Biochemist: What is the target, and where does the binder sit?

Structural biologist: It is RusA from Nocardiaceae, a crossover junction endodeoxyribonuclease. A 73-residue minibinder lays its first and third helices against a target helix and the neighbouring strands and loops. All structures and outcomes here are computed predictions, untested by experiment.

Biochemist: The target sequence is: MTRIDLPWTRPPLSMNDRGFTRGAALAKARIVREVRQTTHTLATAARLPRGVAHVTVQLHYRPRDNGRRDTDNLVATLKPICDALAAGTAKHPGYGMVPDDIPRWMAKPEPIIHPPAAKGLPGALWLEVTWKD

The starting binder is: MEKATEKAVDLANSVPKDEDGGLDKAAVKSNLKKLKKQAKKGDPEHKEIFKLYILLIKVMARRAAEARAARQQ

Predicted structure:
């Protein structure tokens, strides 16, 4: 198991995107690309193995305060993270822990939301990556 | 830019670290100055290495702060 701290203090993506304009759609695409690149870089830094038999990607979130529930945004954020850890395609290559993000190769448990820290620390996101073989 | 990623990772991993993972600030400052100078020359690879190094240092510093808080409590 390896913990990977992420650079965001809140989920960077939203499932309830009201982006029916071209500008909003382009902004979302840029964020998705950034999440993929970030995940790939951090996987490289952590020396995660490639070509394993199975991987579990558990997303964790500790909000700054008790004011909001971001469950849907966490699911939206987890998708490009998992895409980036799988092999991807020739056009959008991934890190290559497994060939694809389907259940045969990858488990994507529901993200865990923690209570805020008692001292009011900034929000945090991290992964726990577990693999087999 | 797989090559740029590996170079940024190697540089970030080379920074001396204390018991909580806290980064040697002088080493980080020196690396940032050197990378910024190289990126200013306009080479796309050096611009990418600079960007990725900043990301890595930010994440490492945050992890160290979390580790320090946990150890003290």
């Amino acid at each position: 198991m390896t913990r990977i701290d992420l650079p965001w203090t809140r989920p960077p993506l939203s499932m309830n995107d009201r982006g029916f304009t071209r500008g909003a759609a382009l902004a979302k695409a840029r964020i998705v690309r950034e999440v993929r690149q970030t995940t790939h870089t951090l996987a490289t830094a952590a020396r995660l193995p490639r070509g394993v038999a199975h991987v579990t990607v558990q997303l964790h979130y500790r909000p700054r305060d008790n004011g909001r529930r971001d469950t849907d945004n966490l699911v939206a954020t987890l998708k490009p993270i998992c895409d980036a850890l799988a092999a991807g395609t020739a056009k959008h290559p991934g890190y290559g822990m497994v060939p694809d993000d389907i259940p045969r190769w990858m488990a994507k448990p529901e993200p865990i939301i923690h209570p805020p820290a008692a001292k009011g620390l900034p929000g945090a996101l991290w992964l726990e990556v577990t693999w087999k073989d | 830019m797989e090559k740029a990623t590996e170079k940024a990772v190697d540089l970030a991993n080379s920074v001396p670290k204390d018991e909580d993972g806290g980064l040697d600030k002088a080493a980080v400052k020196s690396n940032l100055k050197k990378l910024k100078k190289q990126a200013k020359k306009g080479d796309p690879e050096h611009k990418e290495i600079f960007k990725l190094y900043i990301l890595l240092i930010k994440v490492m510093a945050r992890r160290a702060a979390e580790a320090r808080a946990a150890r003290q409590q």

Binder Glu48, in helix 3, only grazes target Gln37. Is it true that p.Glu48Leu would leave binding unaffected?

Structural biologist: No, predicted binding rises sharply, and the swap is carried forward. Leu48 still only grazes Gln37, but binder Lys51 gains a salt bridge to target Glu34 and a hydrogen bond to Gln37. Removing a negative charge near Glu34 may help the helices settle together.

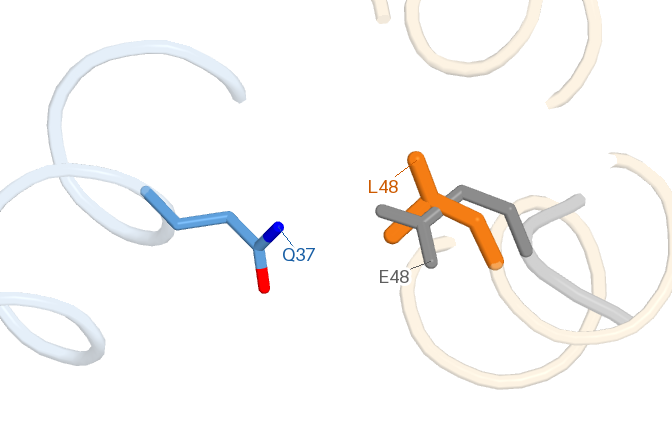
The p.Glu48Leu swap beside target Gln37, with the old side chain gray, the new one orange and target residues blue. Each close-up shows one of several predicted models, with close polar atoms joined by dashes; a bond that most other predictions lack is treated as absent in the text.

Biochemist: Binder Val9 touches target Thr44 and Ala45, Lys51 bonds to target Glu34 and Gln37, Leu56 meets target Thr41, and Glu66 pairs with target Arg62. Is combining p.Val9Met, p.Lys51Arg, p.Leu56Pro and p.Glu66Pro an upgrade or a downgrade?

Structural biologist: A large predicted downgrade. The binder can no longer be placed reliably. Two prolines probably disrupt helix 3, since proline cannot donate a backbone hydrogen bond, though no swap is isolated.

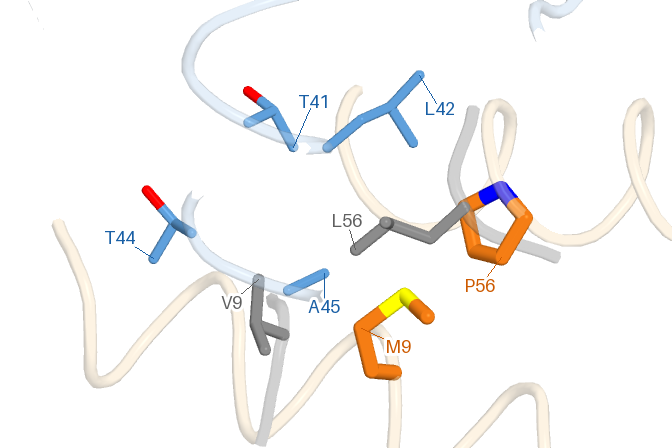
The p.Val9Met and p.Leu56Pro swaps with target Thr41, Leu42, Thr44 and Ala45.

Biochemist: Next come p.Lys51Phe, p.Leu52Gly, p.Leu55Gln and p.Ala65Arg. Binder Lys51 has those polar contacts, Leu52 touches target Gln37 and Thr41, Leu55 touches target Pro7, Thr38 and Thr41, and Ala65 has no lasting partner. Would I regret ordering this?

Structural biologist: No, it improves predicted binding, and all four are kept. Phe51 lies against target Glu34, Gln37 and Thr38, Gly52 skims Thr41, Gln55 touches Thr38, and Arg65 stays free. Binder Leu48 now rests on target Gln37, and Val59 on target Leu6. Losing bulk at 52 might allow a closer fit, but the credit belongs to the set.

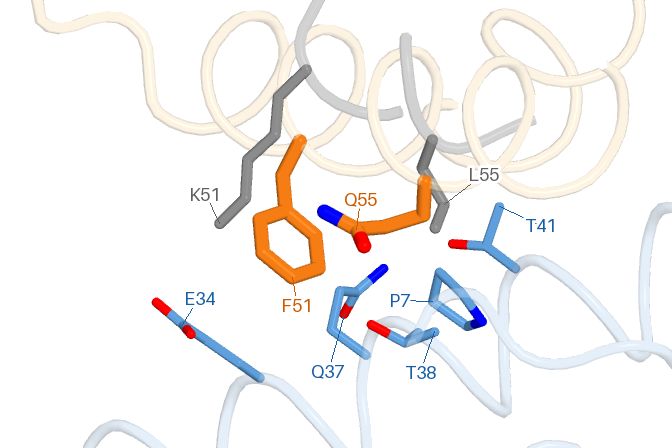
The p.Lys51Phe and p.Leu55Gln swaps with target Pro7, Glu34, Gln37, Thr38 and Thr41.

Biochemist: Binder Arg63 forms a salt bridge with target Asp5. Would p.Arg63Lys improve on the best design so far?

Structural biologist: No, it's predicted to be a lateral change, so Arg63 stays. Lys63 touches Asp5 without the bridge, suggesting that the bridge is dispensable.

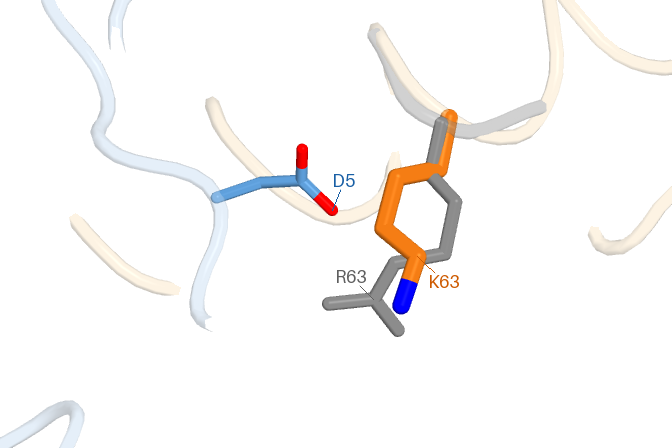
The p.Arg63Lys swap beside target Asp5.

Biochemist: Binder Gly52 hardly reaches target Thr41. Does the p.Gly52Pro design hold on more tightly?

Structural biologist: Seemingly not; its modelled grip loosens. Pro52 presses against Thr41, but binder Met1, Val9 and Leu48 lose contacts with target Pro93, Thr44 and Gln37, respectively. Proline may distort helix 3.

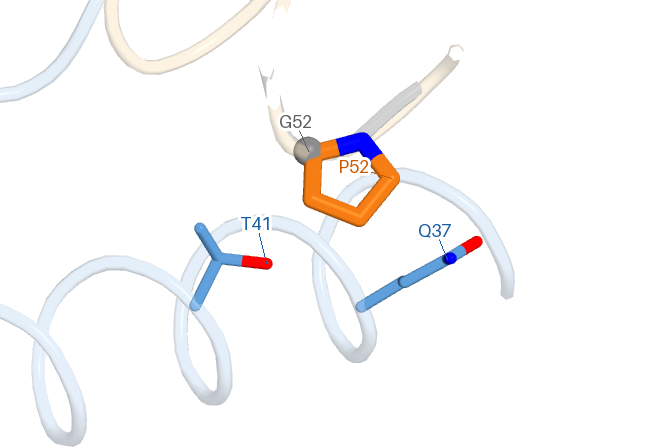
The p.Gly52Pro swap near target Gln37 and Thr41.

Biochemist: Binder Thr5 touches target Thr41 and Thr44, and Ile49 has no regular partner. Binder Arg62 hydrogen-bonds to the target backbone at Leu6 and Leu125 and touches Ala124. Is it true that p.Thr5Ser, p.Ile49Val and p.Arg62Asn would leave binding unaffected?

Structural biologist: No, binding is expected to rise, and all three carry forward. Ser5 keeps both threonine contacts and adds hydrogen bonds to target His40 and Thr41. Val49 stays free, Asn62 bonds to target Pro7's backbone, and binder Arg65 reaches target Pro122. The new hydrogen bonds may help, though the swaps' effects can't be separated.

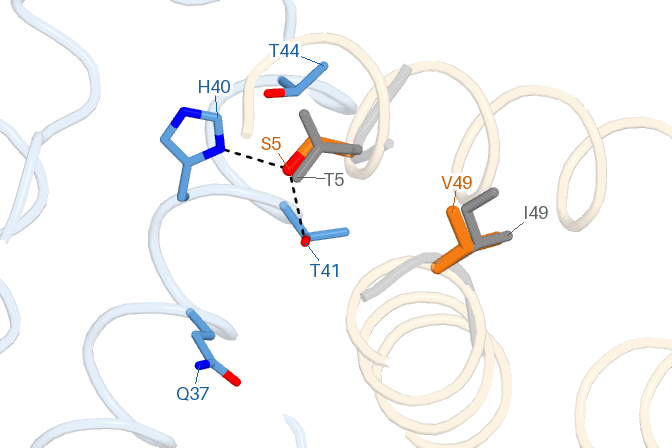
The p.Thr5Ser and p.Ile49Val swaps with target Gln37, His40, Thr41 and Thr44.

Biochemist: Near that serine, binder Met1 touches target His40, and Glu2 pairs with target Arg50. Is combining p.Met1Gln, p.Glu2Lys and p.Ser5Trp an upgrade or a downgrade?

Structural biologist: Neither; a predicted sideways move, which isn't kept. Gln1 and Lys2 disengage, while Trp5 covers target His40, Thr41 and Thr44. Either its broad ring compensates or the lost contacts matter little.

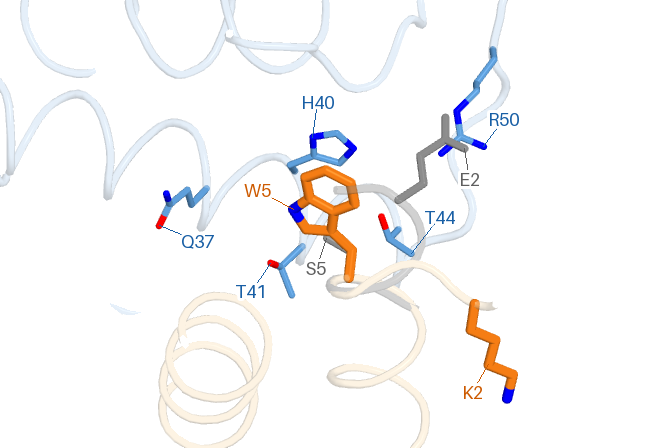
The p.Ser5Trp and p.Glu2Lys swaps with target His40, Thr41, Thr44 and Arg50.

Biochemist: Binder Ser5 and Asn62 still make their hydrogen bonds, then, and Val9 touches target Thr44 and Ala45. Would I regret ordering p.Ser5Leu, p.Val9Ile and p.Asn62Lys together?

Structural biologist: Not really; computed binding is about unchanged, and the best design so far stands. Leu5 touches both threonines without hydrogen bonds, Ile9 keeps valine's partners, and Lys62 bonds to the target backbone at Leu6 and Trp8. Binder Glu6 also pairs with target Arg47. Gains and losses plausibly cancel.

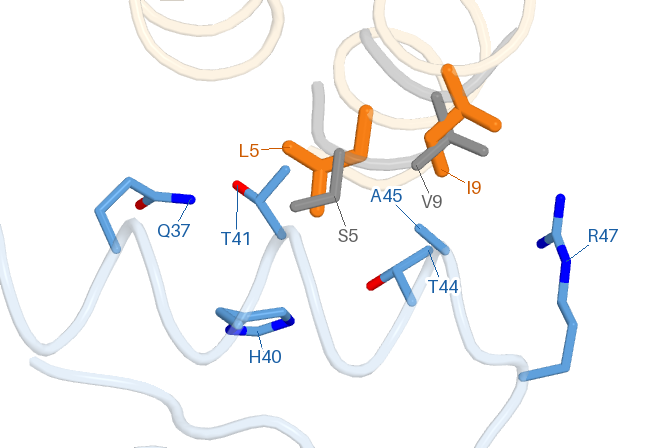
The p.Ser5Leu and p.Val9Ile swaps with target Thr41, Thr44, Ala45 and Arg47.

Biochemist: Consider p.Glu2Tyr, p.Ser5His, p.Arg63Lys and p.Arg65Val. Binder Glu2 and Arg63 pair with target Arg50 and Asp5, Ser5 bonds to the target helix, and Arg65 touches target Pro122. Would this improve our hit?

Structural biologist: No, the prediction is a lateral change, so nothing is adopted. Tyr2 and Val65 have no stable partners, His5 covers serine's patch and bonds to target Thr41, and Lys63 keeps the bridge. The Arg50 and Pro122 contacts look optional.

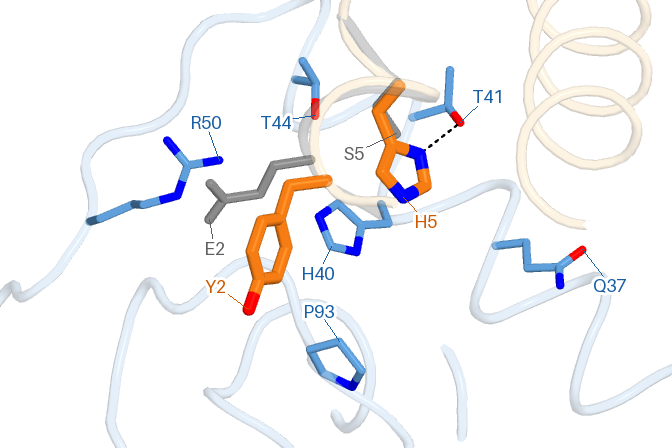
The p.Ser5His and p.Glu2Tyr swaps with target His40, Thr41, Thr44 and Arg50.

Biochemist: Binder Val9 spans target Thr44 and Ala45, Glu66 pairs with target Arg62, and Ala69 touches target Leu121. With p.Val9Leu, p.Glu66His and p.Ala69Thr, does the design hold on more tightly?

Structural biologist: Seemingly not; its predicted grip loosens. Leu9 retains only Ala45, His66 trades the salt bridge for a hydrogen bond, and both His66 and Thr69 touch Leu121. A poorer fit at 9 or the lost charge pairing could be responsible.

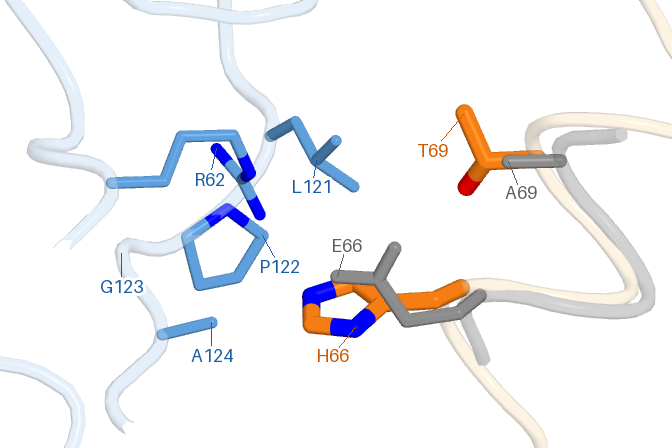
The p.Glu66His and p.Ala69Thr swaps with target Arg62, Leu121 and Pro122.

Biochemist: Binder Glu6 and Ala8 just brush target Thr44 and Thr41, respectively, while Asn62 bonds to target Pro7. Is it true that p.Glu6Asn, p.Ala8His and p.Asn62Tyr would leave binding unaffected?

Structural biologist: No, predicted binding drops steeply. Tyr62 keeps the backbone bond and leans on Pro7, but Asn6 and His8 find no lasting partners. The binder shifts, its Ser5 loses both hydrogen bonds, and its Lys17 approaches the likewise positive target Arg47. Extra bulk at 8 or 62 might cause the shift.

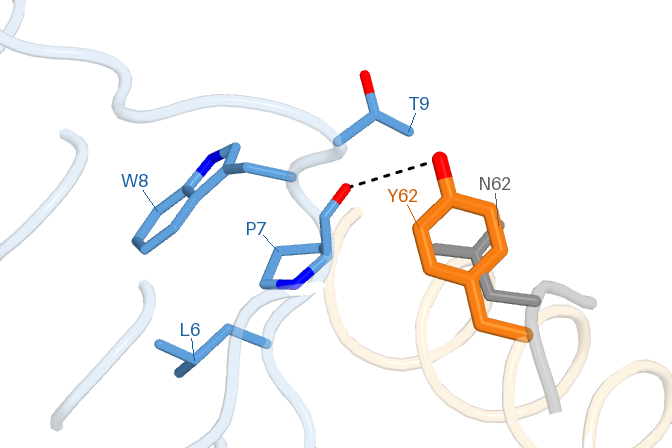
The p.Asn62Tyr swap with target Leu6, Pro7, Trp8 and Thr9.

Biochemist: Binder Ser5 bonds to target His40 and Thr41, while binder Gln55 and Leu56 rest on target Thr38 and Thr41. Is combining p.Ser5Gly, p.Gln55Val and p.Leu56Glu an upgrade or a downgrade?

Structural biologist: A downgrade, as modelled. Val55 touches target Thr38 and Leu42, but Gly5 loses contact and Glu56 only skims target Leu42 and Ala45. Removing the side chain at 5 and putting charge near nonpolar surface could both hurt.

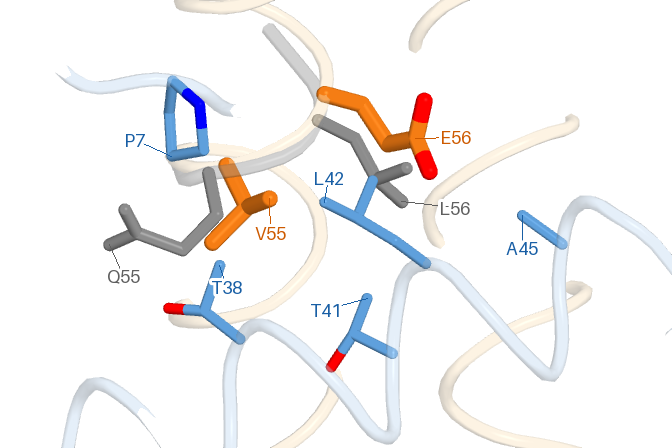
The p.Gln55Val and p.Leu56Glu swaps with target Thr38, Thr41, Leu42 and Ala45.

Biochemist: Next, p.Ser5Asp, p.Arg63His and p.Glu66Asp replace that same serine and the partners of target Asp5 and Arg62. Would I regret that order?

Structural biologist: Not really; expected binding is similar, though the swaps aren't kept. Binder Asp5 hydrogen-bonds to target His40, Thr41 and Thr44, His63 scarcely reaches target Asp5, and Asp66 preserves its salt bridge. Binder Val9 loses target Thr44, but the added bonding may offset these losses.

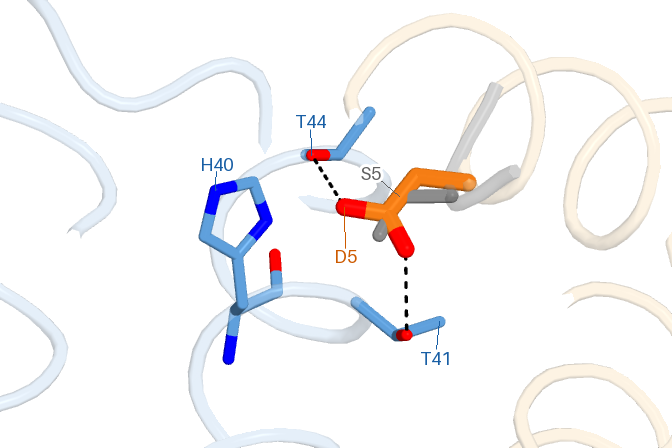
The p.Ser5Asp swap with target His40, Thr41 and Thr44.

Biochemist: Binder Glu6 brushes target Thr44, Leu48 meets target Gln37, Phe51 covers target Glu34, Gln37 and Thr38, and Lys58 touches target Pro7. Would p.Glu6Gln, p.Leu48Pro, p.Phe51Tyr and p.Lys58Ile improve our hit?

Structural biologist: No, a predicted setback. Gln6 rests on Thr44 and Ile58 on Pro7, but Pro48 hardly meets Gln37, Tyr51 loses Thr38, and binder Asn62 loses its backbone bond. Proline in helix 3 is again a suspect, though unproven.

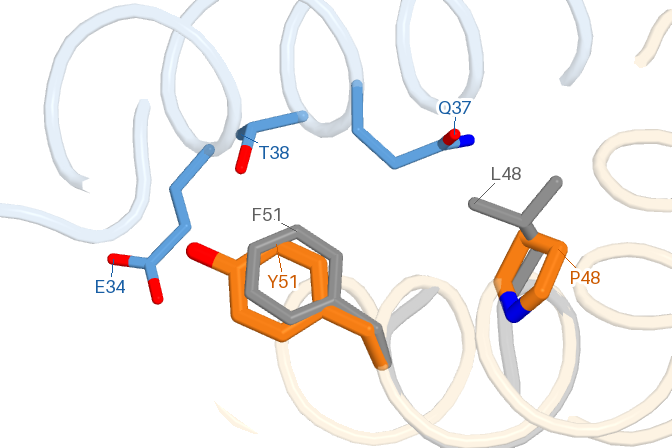
The p.Phe51Tyr and p.Leu48Pro swaps with target Glu34, Gln37 and Thr38.

Biochemist: What about p.Phe51Arg alone, replacing the ring that covers target Glu34, Gln37 and Thr38? Does that hold on more tightly?

Structural biologist: Seemingly not; its computed grip stays similar, and Phe51 remains. Arg51 only grazes Gln37, while binder Gln55 gains contact with target Pro7. The ring's packing appears not to be essential.

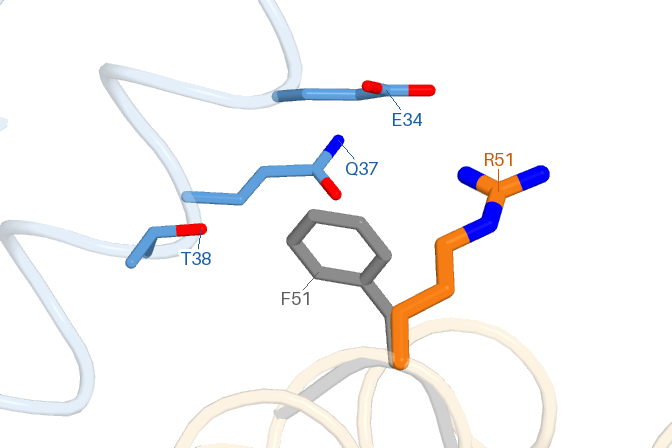
The p.Phe51Arg swap with target Glu34, Gln37 and Thr38.

Biochemist: Take p.Ser5Leu, p.Val9Leu and p.Phe51Lys, replacing the hydrogen-bonding serine, the valine on target Thr44 and Ala45, and that same ring. Is it true that binding would be unaffected?

Structural biologist: No, it is predicted to drop. Leu5 covers serine's patch without hydrogen bonds, Leu9 keeps only Ala45, and Lys51 just brushes target Gln37. Since Leu5 and a positive residue at 51 are tolerated elsewhere, suspicion falls on Leu9, although it is never tried alone.

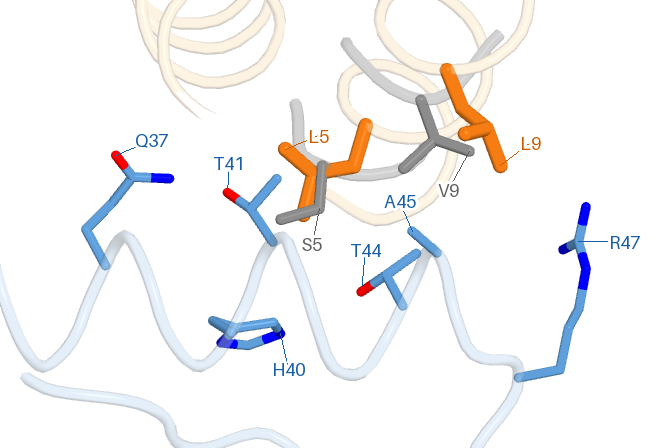
The p.Ser5Leu and p.Val9Leu swaps with target His40, Thr41, Thr44 and Ala45.

Biochemist: Which design comes out best overall?

Structural biologist: The one combining p.Thr5Ser, p.Glu48Leu, p.Ile49Val, p.Lys51Phe, p.Leu52Gly, p.Leu55Gln, p.Arg62Asn and p.Ala65Arg. Its predicted binding is far better than the start's, with a confidently modelled interface.

Its sequence is: MEKASEKAVDLANSVPKDEDGGLDKAAVKSNLKKLKKQAKKGDPEHKLVFFGYIQLIKVMANRAREARAARQQ

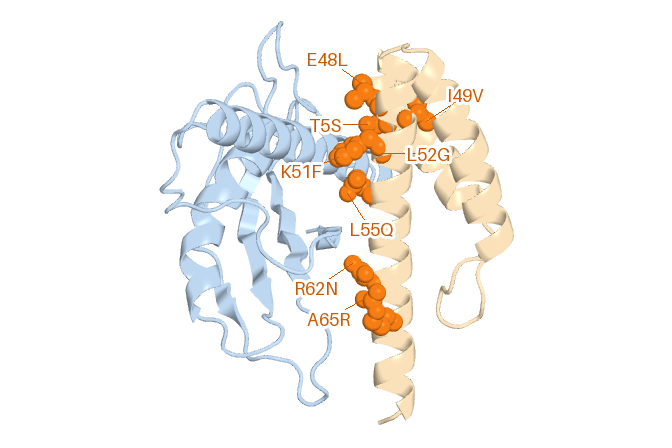
The final complex, with the target pale blue, the binder pale orange and side chains that differ from the start as orange spheres.

Biochemist: So what does this target want from a binder?

Structural biologist: The predictions favor two intact helices lying along the target helix from Glu34 to Ala45. The clearest preference is leucine over glutamate at binder position 48, beside target Gln37. Binder Phe51, Gly52 and Gln55 are favored as part of a set, though arginine also serves at 51. Binder Leu56 supplies nonpolar contact with target Thr41, and the unvaried Val59 does so with target Leu6, Pro7 and Leu42.

On binder helix 1, position 5 accepts varied side chains that reach target Thr41 and Thr44, while position 9 seems to prefer beta-branched valine or isoleucine. Late in helix 3, the favored designs have a donor at binder position 62 for the target backbone around Pro7, and an acidic residue at 66 for target Arg62. The salt bridges from binder positions 2 and 63 look negotiable.

The predictions argue against proline in helix 3. Less certainly, because these swaps come in groups, they also discourage binder Gly5, Leu9, Glu56 and His66, and the combination of Asn6, His8 and Tyr62.